Researcher: The target is a helix-turn-helix domain protein from Xanthomonadales.

Target sequence: MSALSIRIRKARLSARLSQAELARRVGVKRSAVTQWEHPFGTTPNMHHLLQIAVEAGVSAEWLATARGAMRPDAGDATGAERGEHAHDEAESDLLMRFRRLPAQKRRIALRILDALAG

Starting minibinder: MSEAERKVKELFSLFKELVKGDEEAEELLRDPMEEYERLGKPSPEELPEYFMERFYDVMMALQ

Here is the predicted structure of the unmutated complex.
Amino acid sequence: MSALSIRIRKARLSARLSQAELARRVGVKRSAVTQWEHPFGTTPNMHHLLQIAVEAGVSAEWLATARGAMRPDAGDATGAERGEHAHDEAESDLLMRFRRLPAQKRRIALRILDALAG
Amino acid sequence: MSEAERKVKELFSLFKELVKGDEEAEELLRDPMEEYERLGKPSPEELPEYFMERFYDVMMALQ
């Protein structure tokens, strides 16, 4: 199984795209996307990898190499660079939003996180 | 109903309660079973990452 096929599928699912929707956005047949996500299927060329990254809203470096964060942070995504600081910033933003919620909604948010852990 | 389907329904119920009263956040949610099928019936192992991304989106949209 190719780690790339797993990352393509993960990117597509995170963007809420069907295989057909991703194919239309990239400009290929749906069968090409099916093959890209198949463990023994074909590998997209670099042009299509970059288009997948753009359409799924993920880092091209992460998609191509598994290095770096899957999604670019608020900063520039021209390089791979972000590291642990980008992760901390996203967590900080989430915490700030959580703290601003009414108590009822904070409890619901905690239940969502608990359901995701299980 | 499968484990994945049960988890999808549970999480969407919680998301609906979280966004209740916020039109922008409510528009981020879709019919849970239509979405599950449109995505290609993700495995239970794929669902937490998907829903974590949706959780982030919803939290940023809430006022």

Modeller: Every structure and binding effect discussed here is computed, not measured.

Researcher: The first candidate is L14Y/M60R. Binder L14 rests on target R111 and I112, and binder M60 on target D93, L94 and R97. Is binding preserved?

Modeller: No, predicted binding falls sharply, so the starting design remains our template. No reliable pose emerges. A bulkier ring or a charge near target R97 could be responsible, but the edits can't be separated.

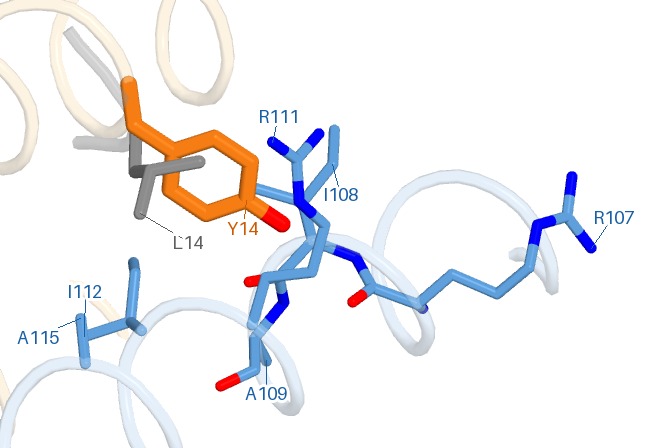
L14Y near target R111 and I112, with the old side chain gray, the new one orange and target residues blue. Only one of the repeated predictions is pictured each time, with dashes for its possible hydrogen bonds; the text follows the consensus of the predictions, so the two can differ.

Researcher: Binder L11, in helix 1, touches target A115 and L116. Does L11A improve or worsen binding?

Modeller: It worsens predicted binding and leaves the pose uncertain. Alanine is probably too short to cover that hydrophobic patch.

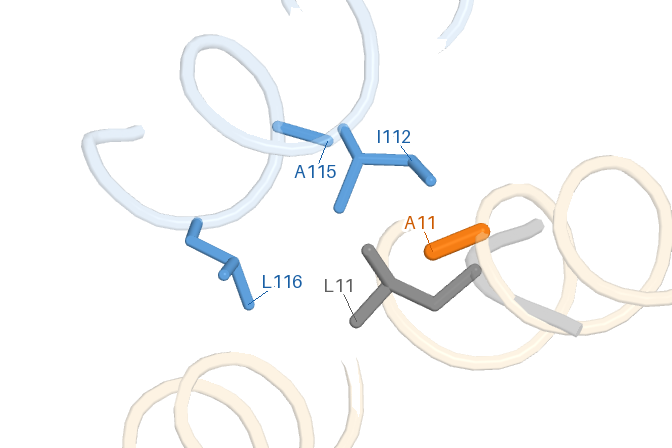
L11A beside target I112, A115 and L116.

Researcher: Binder loop residue K20 has a backbone hydrogen bond with target K105. True or false: K20E would favor binding.

Modeller: False; predicted binding is about the same. The bond survives the charge reversal, presumably because it doesn't need the binder's side chain.

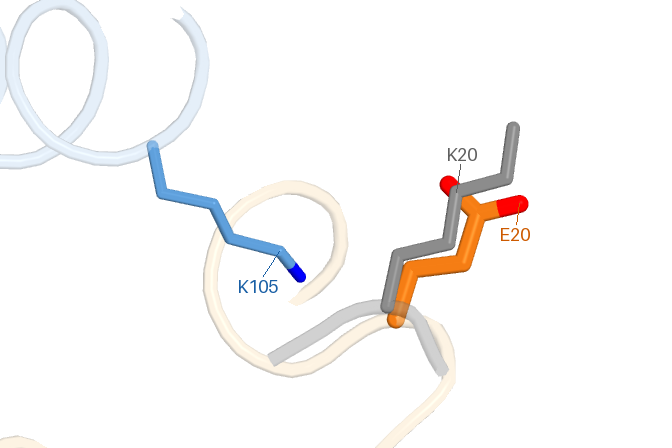
K20E beside target K105.

Researcher: Binder L39 contacts target L13, R16 and L17, with a backbone hydrogen bond to R12, while binder Y56 touches target A90. Is binding preserved in L39Y/Y56L?

Modeller: Preserved and improved, by prediction, so this becomes the template. Binder Y39 has no consistent partner, but L56 meets target L94. Leucine may suit that nonpolar surface better, though neither edit can take sole credit.

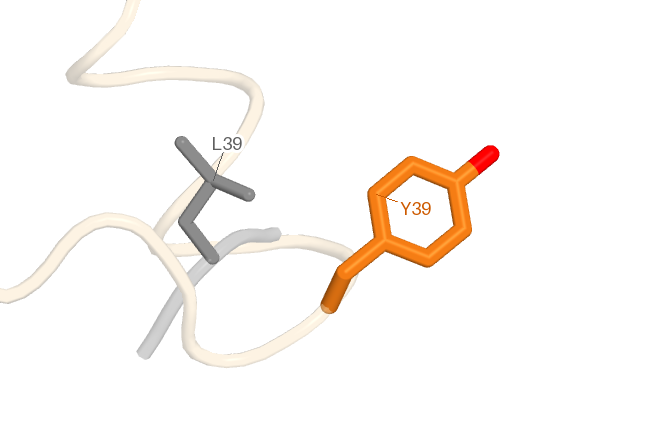
L39Y, with no target residue near enough to draw.

Researcher: Binder K20 still bonds to target K105 in this template. Does K20E help or hurt here?

Modeller: Neither; the prediction looks neutral. The backbone bond persists, and binder E17 regains a contact with target I108 without evident benefit.

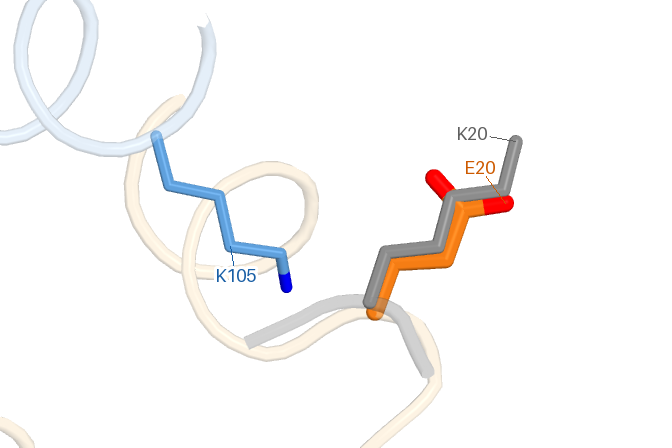
K20E next to target K105.

Researcher: Binder K7, K16 and G40 have no steady target partners. True or false: K7L/K16E/G40P would favor binding.

Modeller: False; it is expected to disfavor binding. The pose shifts, binder L7 meets target A115, and target L116 trades binder F51 for L11. These contacts don't explain the decline.

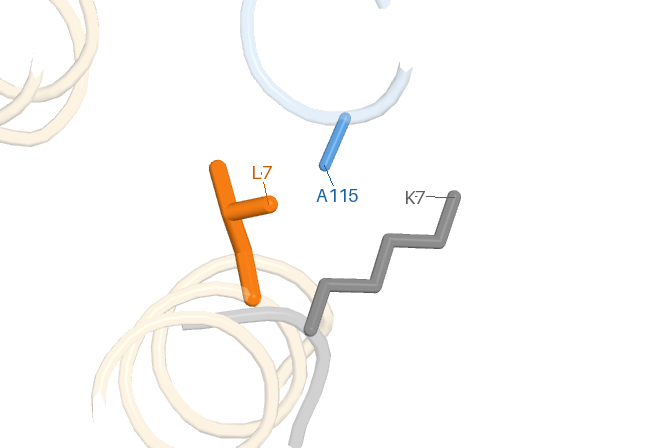
K7L beside target A115.

Researcher: E10K/K20E changes binder E10, which has no regular contact, along with the backbone partner of target K105. Is binding preserved?

Modeller: Yes, essentially preserved in the prediction. The binder shifts but keeps that bond, and its K10 finds no partner, suggesting that neither charge matters much.

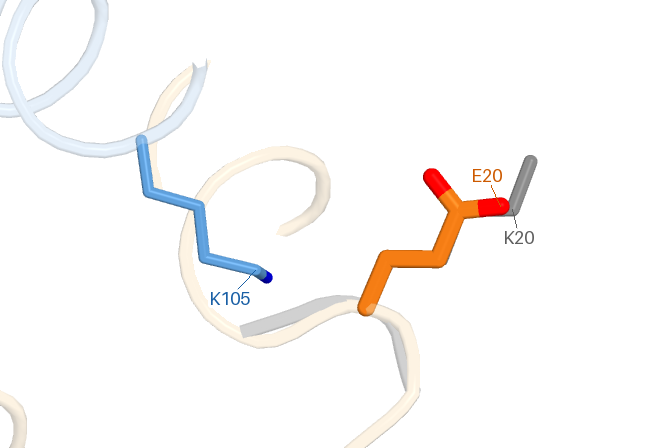
K20E with target K105.

Researcher: Binder F55, in helix 3, sits against target A109, I112 and L113. Does F55Y improve or worsen binding?

Modeller: It greatly worsens predicted binding, with no dependable pose. Tyrosine adds only a hydroxyl, which may be costly to bury among nonpolar side chains.

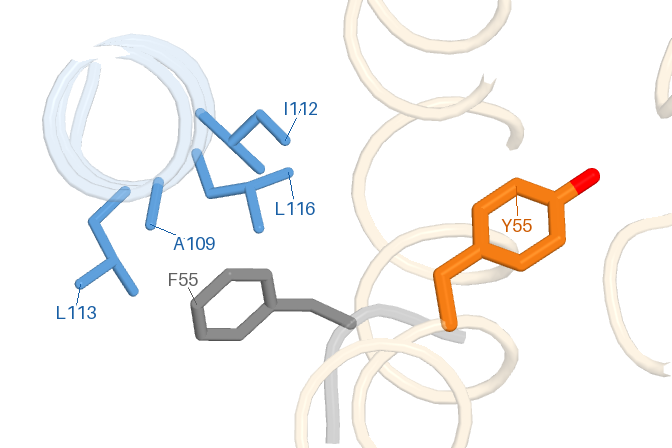
F55Y among target A109, I112, L113 and L116.

Researcher: Binder K20 bonds to target K105, and binder P48 grazes target L116. True or false: K20E/P48L would favor binding.

Modeller: False; modelled binding is far worse, and the pose is unresolved. Since K20E alone is neutral, suspicion falls on P48L. Proline may help shape the beginning of helix 3.

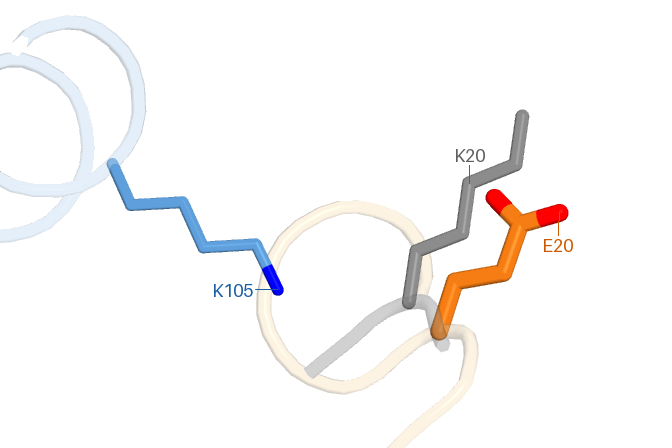
K20E near target K105.

Researcher: Binder K16, P32 and E35 all lack steady target contacts. Is binding preserved in K16E/P32I/E35L?

Modeller: Yes, and predicted to improve, making this the template. In a shifted pose, binder L35 lies against target T34, Q35 and H38, binder I32 brushes target T34, and binder E16 stays free. Helix 2 seems to gain a nonpolar binding face, and losing proline may steady it, but no edit is isolated.

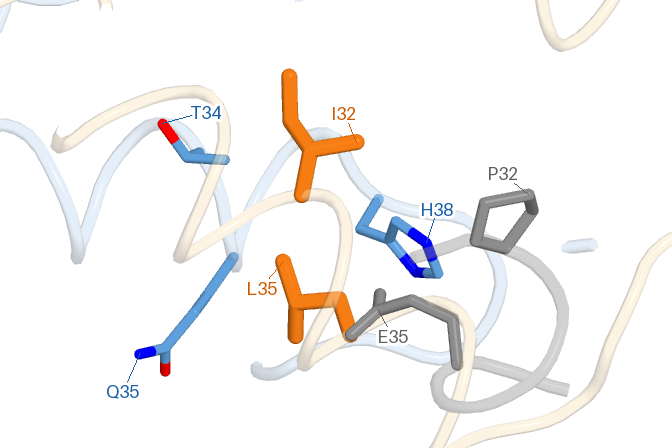
E35L and P32I beside target T34, Q35 and H38.

Researcher: Binder L11 now touches target L116, binder L28 touches target R30 and T34, and binder E53 has a salt bridge and backbone hydrogen bond with target R9. Does L11R/L28N/E53A help or hurt?

Modeller: It hurts predicted binding badly, and no trustworthy pose remains. Two hydrophobic contacts turn polar and an acidic partner disappears; any of these could contribute.

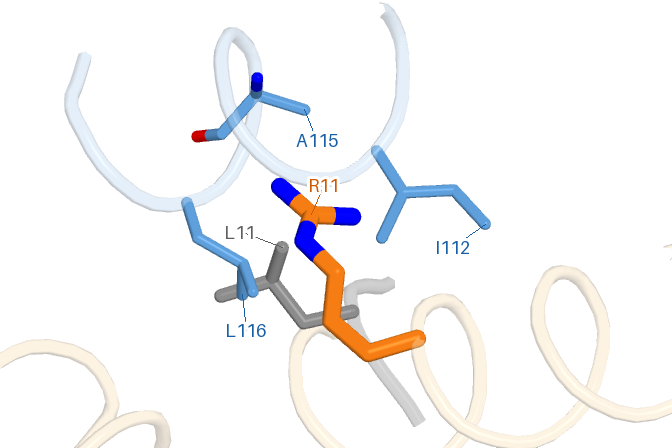
L11R beside target I112, A115 and L116.

Researcher: Binder R30 has no steady partner, and binder L35 covers target T34, Q35 and H38. Binder D57 pairs with target R9 and R12, close to E37. True or false: R30E/L35E/D57E would favor binding.

Modeller: False; computed binding weakens. The pose moves, and binder E35 and E57 both pair with the target's R30. The new salt bridges apparently don't make up for the lost packing and original pairings.

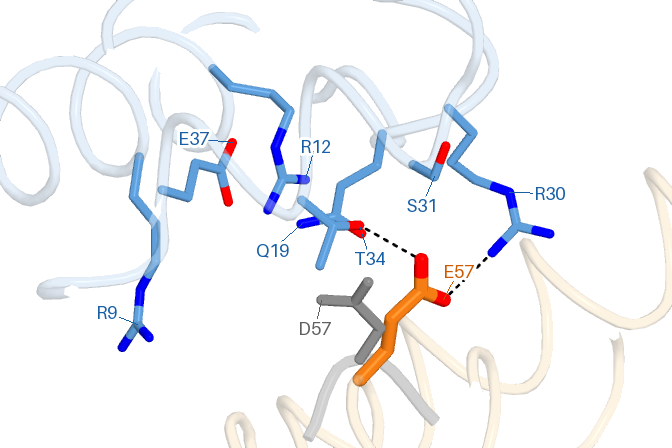
D57E with target R9, R12, R30 and E37.

Researcher: Binder M59 nestles against target L94, F98 and L101. Is binding preserved in M59I?

Modeller: Yes, predicted binding is essentially unchanged, and the template keeps methionine. Isoleucine reaches only target L94, so a shorter hydrophobic side chain may suffice.

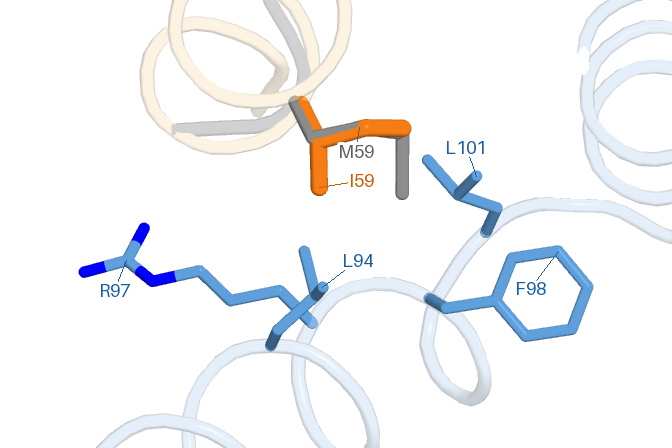
M59I near target L94, R97, F98 and L101.

Researcher: Binder loop residue G40 now skims target H38 and F40. Does G40P alone improve or worsen binding?

Modeller: It greatly improves predicted binding and joins the template. Binder P40 and Y39 both settle against target F40. Proline probably stiffens the loop while offering a surface to the aromatic ring. Its earlier appearance involved other edits and a pose where it had no steady contact, which may explain the difference.

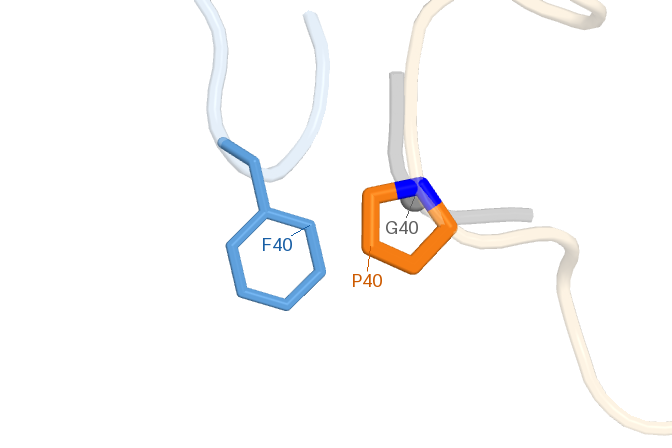
G40P beside target F40.

Researcher: Binder E17 touches target I108 and pairs with R111. Binder L35 covers target T34, Q35 and H38, and binder F55 spans target L94, A109, I112 and L113. True or false: E17I/L35I/F55I would favor binding.

Modeller: False; it is predicted to weaken binding. Binder I35 keeps the same partners, but I17 gives up the salt bridge and I55 loses target L94 and A109. Either loss could matter.

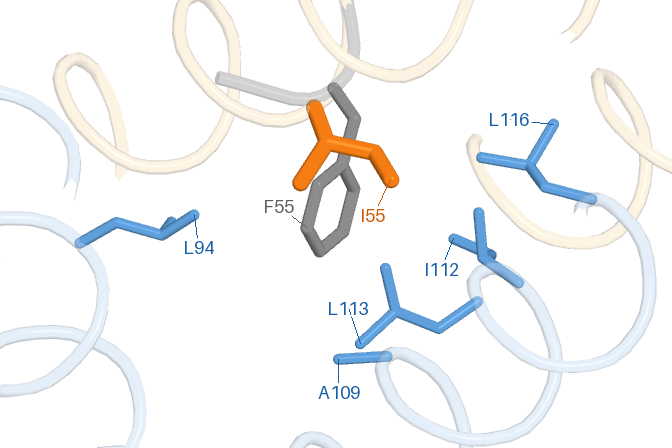
F55I among target L94, A109, I112 and L113.

Researcher: Binder E10 only brushes target A115, while binder F55 fills that same hydrophobic patch. Is binding preserved in E10R/F55L?

Modeller: No, predicted binding is reduced. Binder R10 remains peripheral, and L55, like isoleucine, retains only target I112 and L113. That points to the missing ring, though it doesn't isolate it.

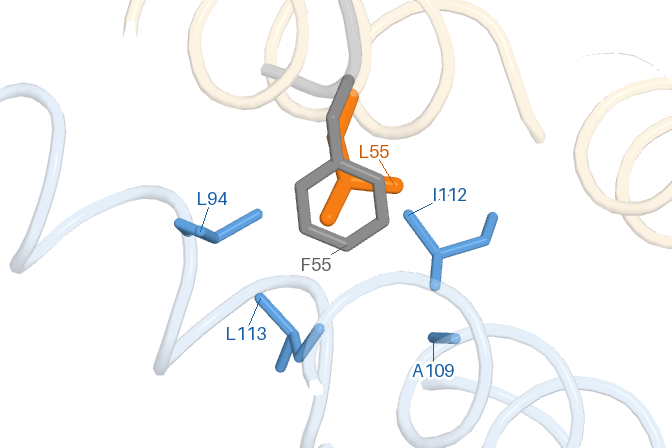
F55L among target L94, A109, I112 and L113.

Researcher: Binder L28 leans on target R30, and binder L56 now on target L13 and A90. Does L28I/L56A improve or worsen binding?

Modeller: It worsens modelled binding severely. Binder I28 keeps its contact, but A56 merely grazes target L94, and binder F55 loses its hold on that leucine. A gap left by alanine is the likelier cause.

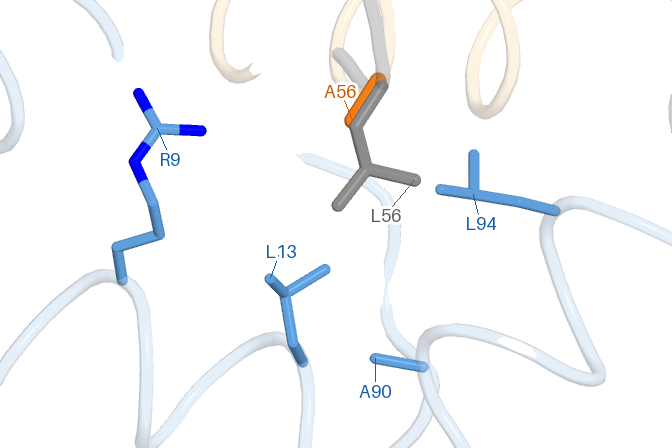
L56A near target L13, A90 and L94.

Researcher: Binder L35 covers target T34, Q35 and H38, binder P40 meets target F40, and binder R54 lies near the similarly charged target R9. True or false: L35E/P40I/R54V would favor binding.

Modeller: False; expected binding drops steeply. Binder E35 pairs with target R30 and still touches T34, but binder I40 and Y39 come away from target F40, and binder V54 has no partner. Disrupted loop packing is one plausible contributor.

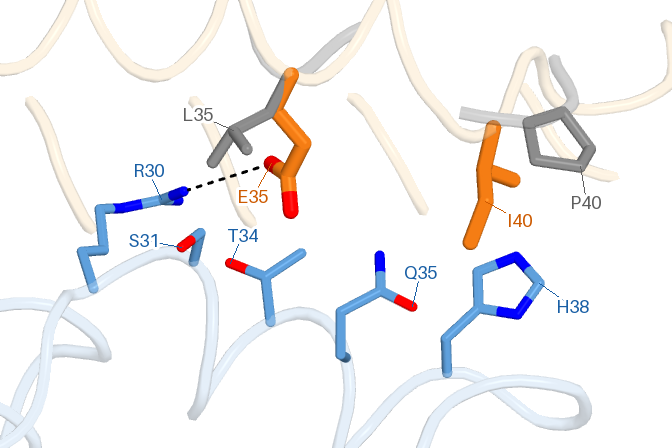
L35E and P40I near target R30, T34, Q35 and H38.

Researcher: R54M alone removes that positive charge near target R9. Is binding preserved?

Modeller: No, predicted binding is greatly reduced. Binder M54 makes no lasting contact, binder Y50 loses its hydrogen bond and packing with target H38, and binder Y39 leaves target G41. Arginine may support those residues indirectly; its own contacts don't explain the result.

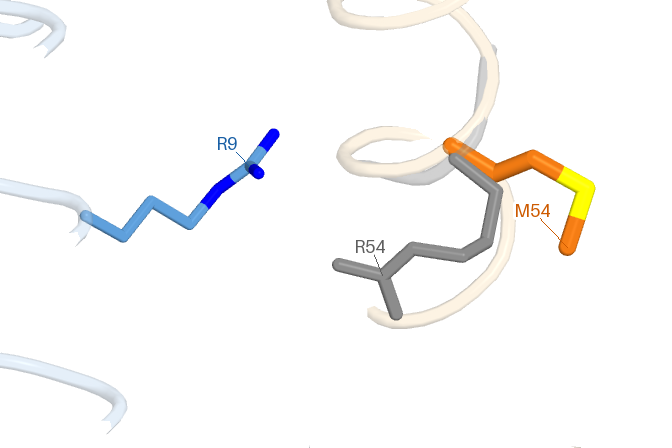
R54M beside target R9.

Researcher: Which design comes out best overall?

Modeller: The template carrying K16E/P32I/E35L/L39Y/G40P/Y56L, predicted to bind far better than the start, with a confidently modelled interface.

Final sequence: MSEAERKVKELFSLFEELVKGDEEAEELLRDIMELYERYPKPSPEELPEYFMERFLDVMMALQ

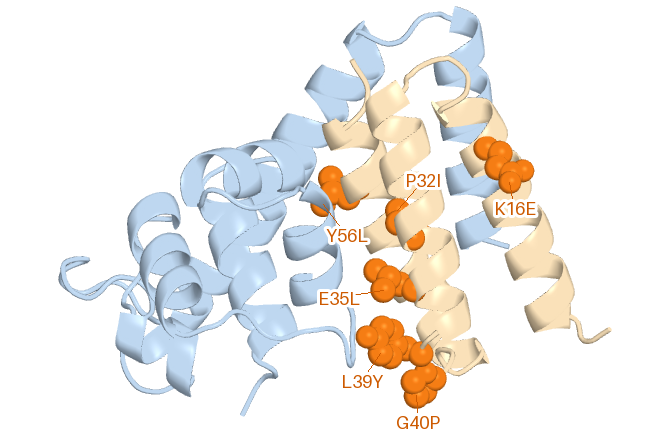
The final complex, with the target pale blue, the binder pale orange and side chains changed from the start as orange spheres.

Researcher: What does this target want from a binder?

Modeller: The predictions favor hydrophobic coverage of the target's C-terminal helices by binder L11, L14, F15, L18, M52, F55, L56 and M59. Single edits support leucine over alanine at 11 and phenylalanine over tyrosine at 55, while 59 tolerates isoleucine. Combined edits argue against shrinking 55 or 56.

They also favor covering the target surface from T34 to G41, with a nonpolar residue at binder position 35, Y39 and P40 against target F40, and binder Y50 hydrogen-bonded to target H38. Acidic binder E53 and D57 complement the target's R9 and R12 patch, though their individual worth is untested.

On the binder, position 20 accepts either charge, but the predictions discourage replacing R54 and probably P48, even though neither appears to offer the target much directly.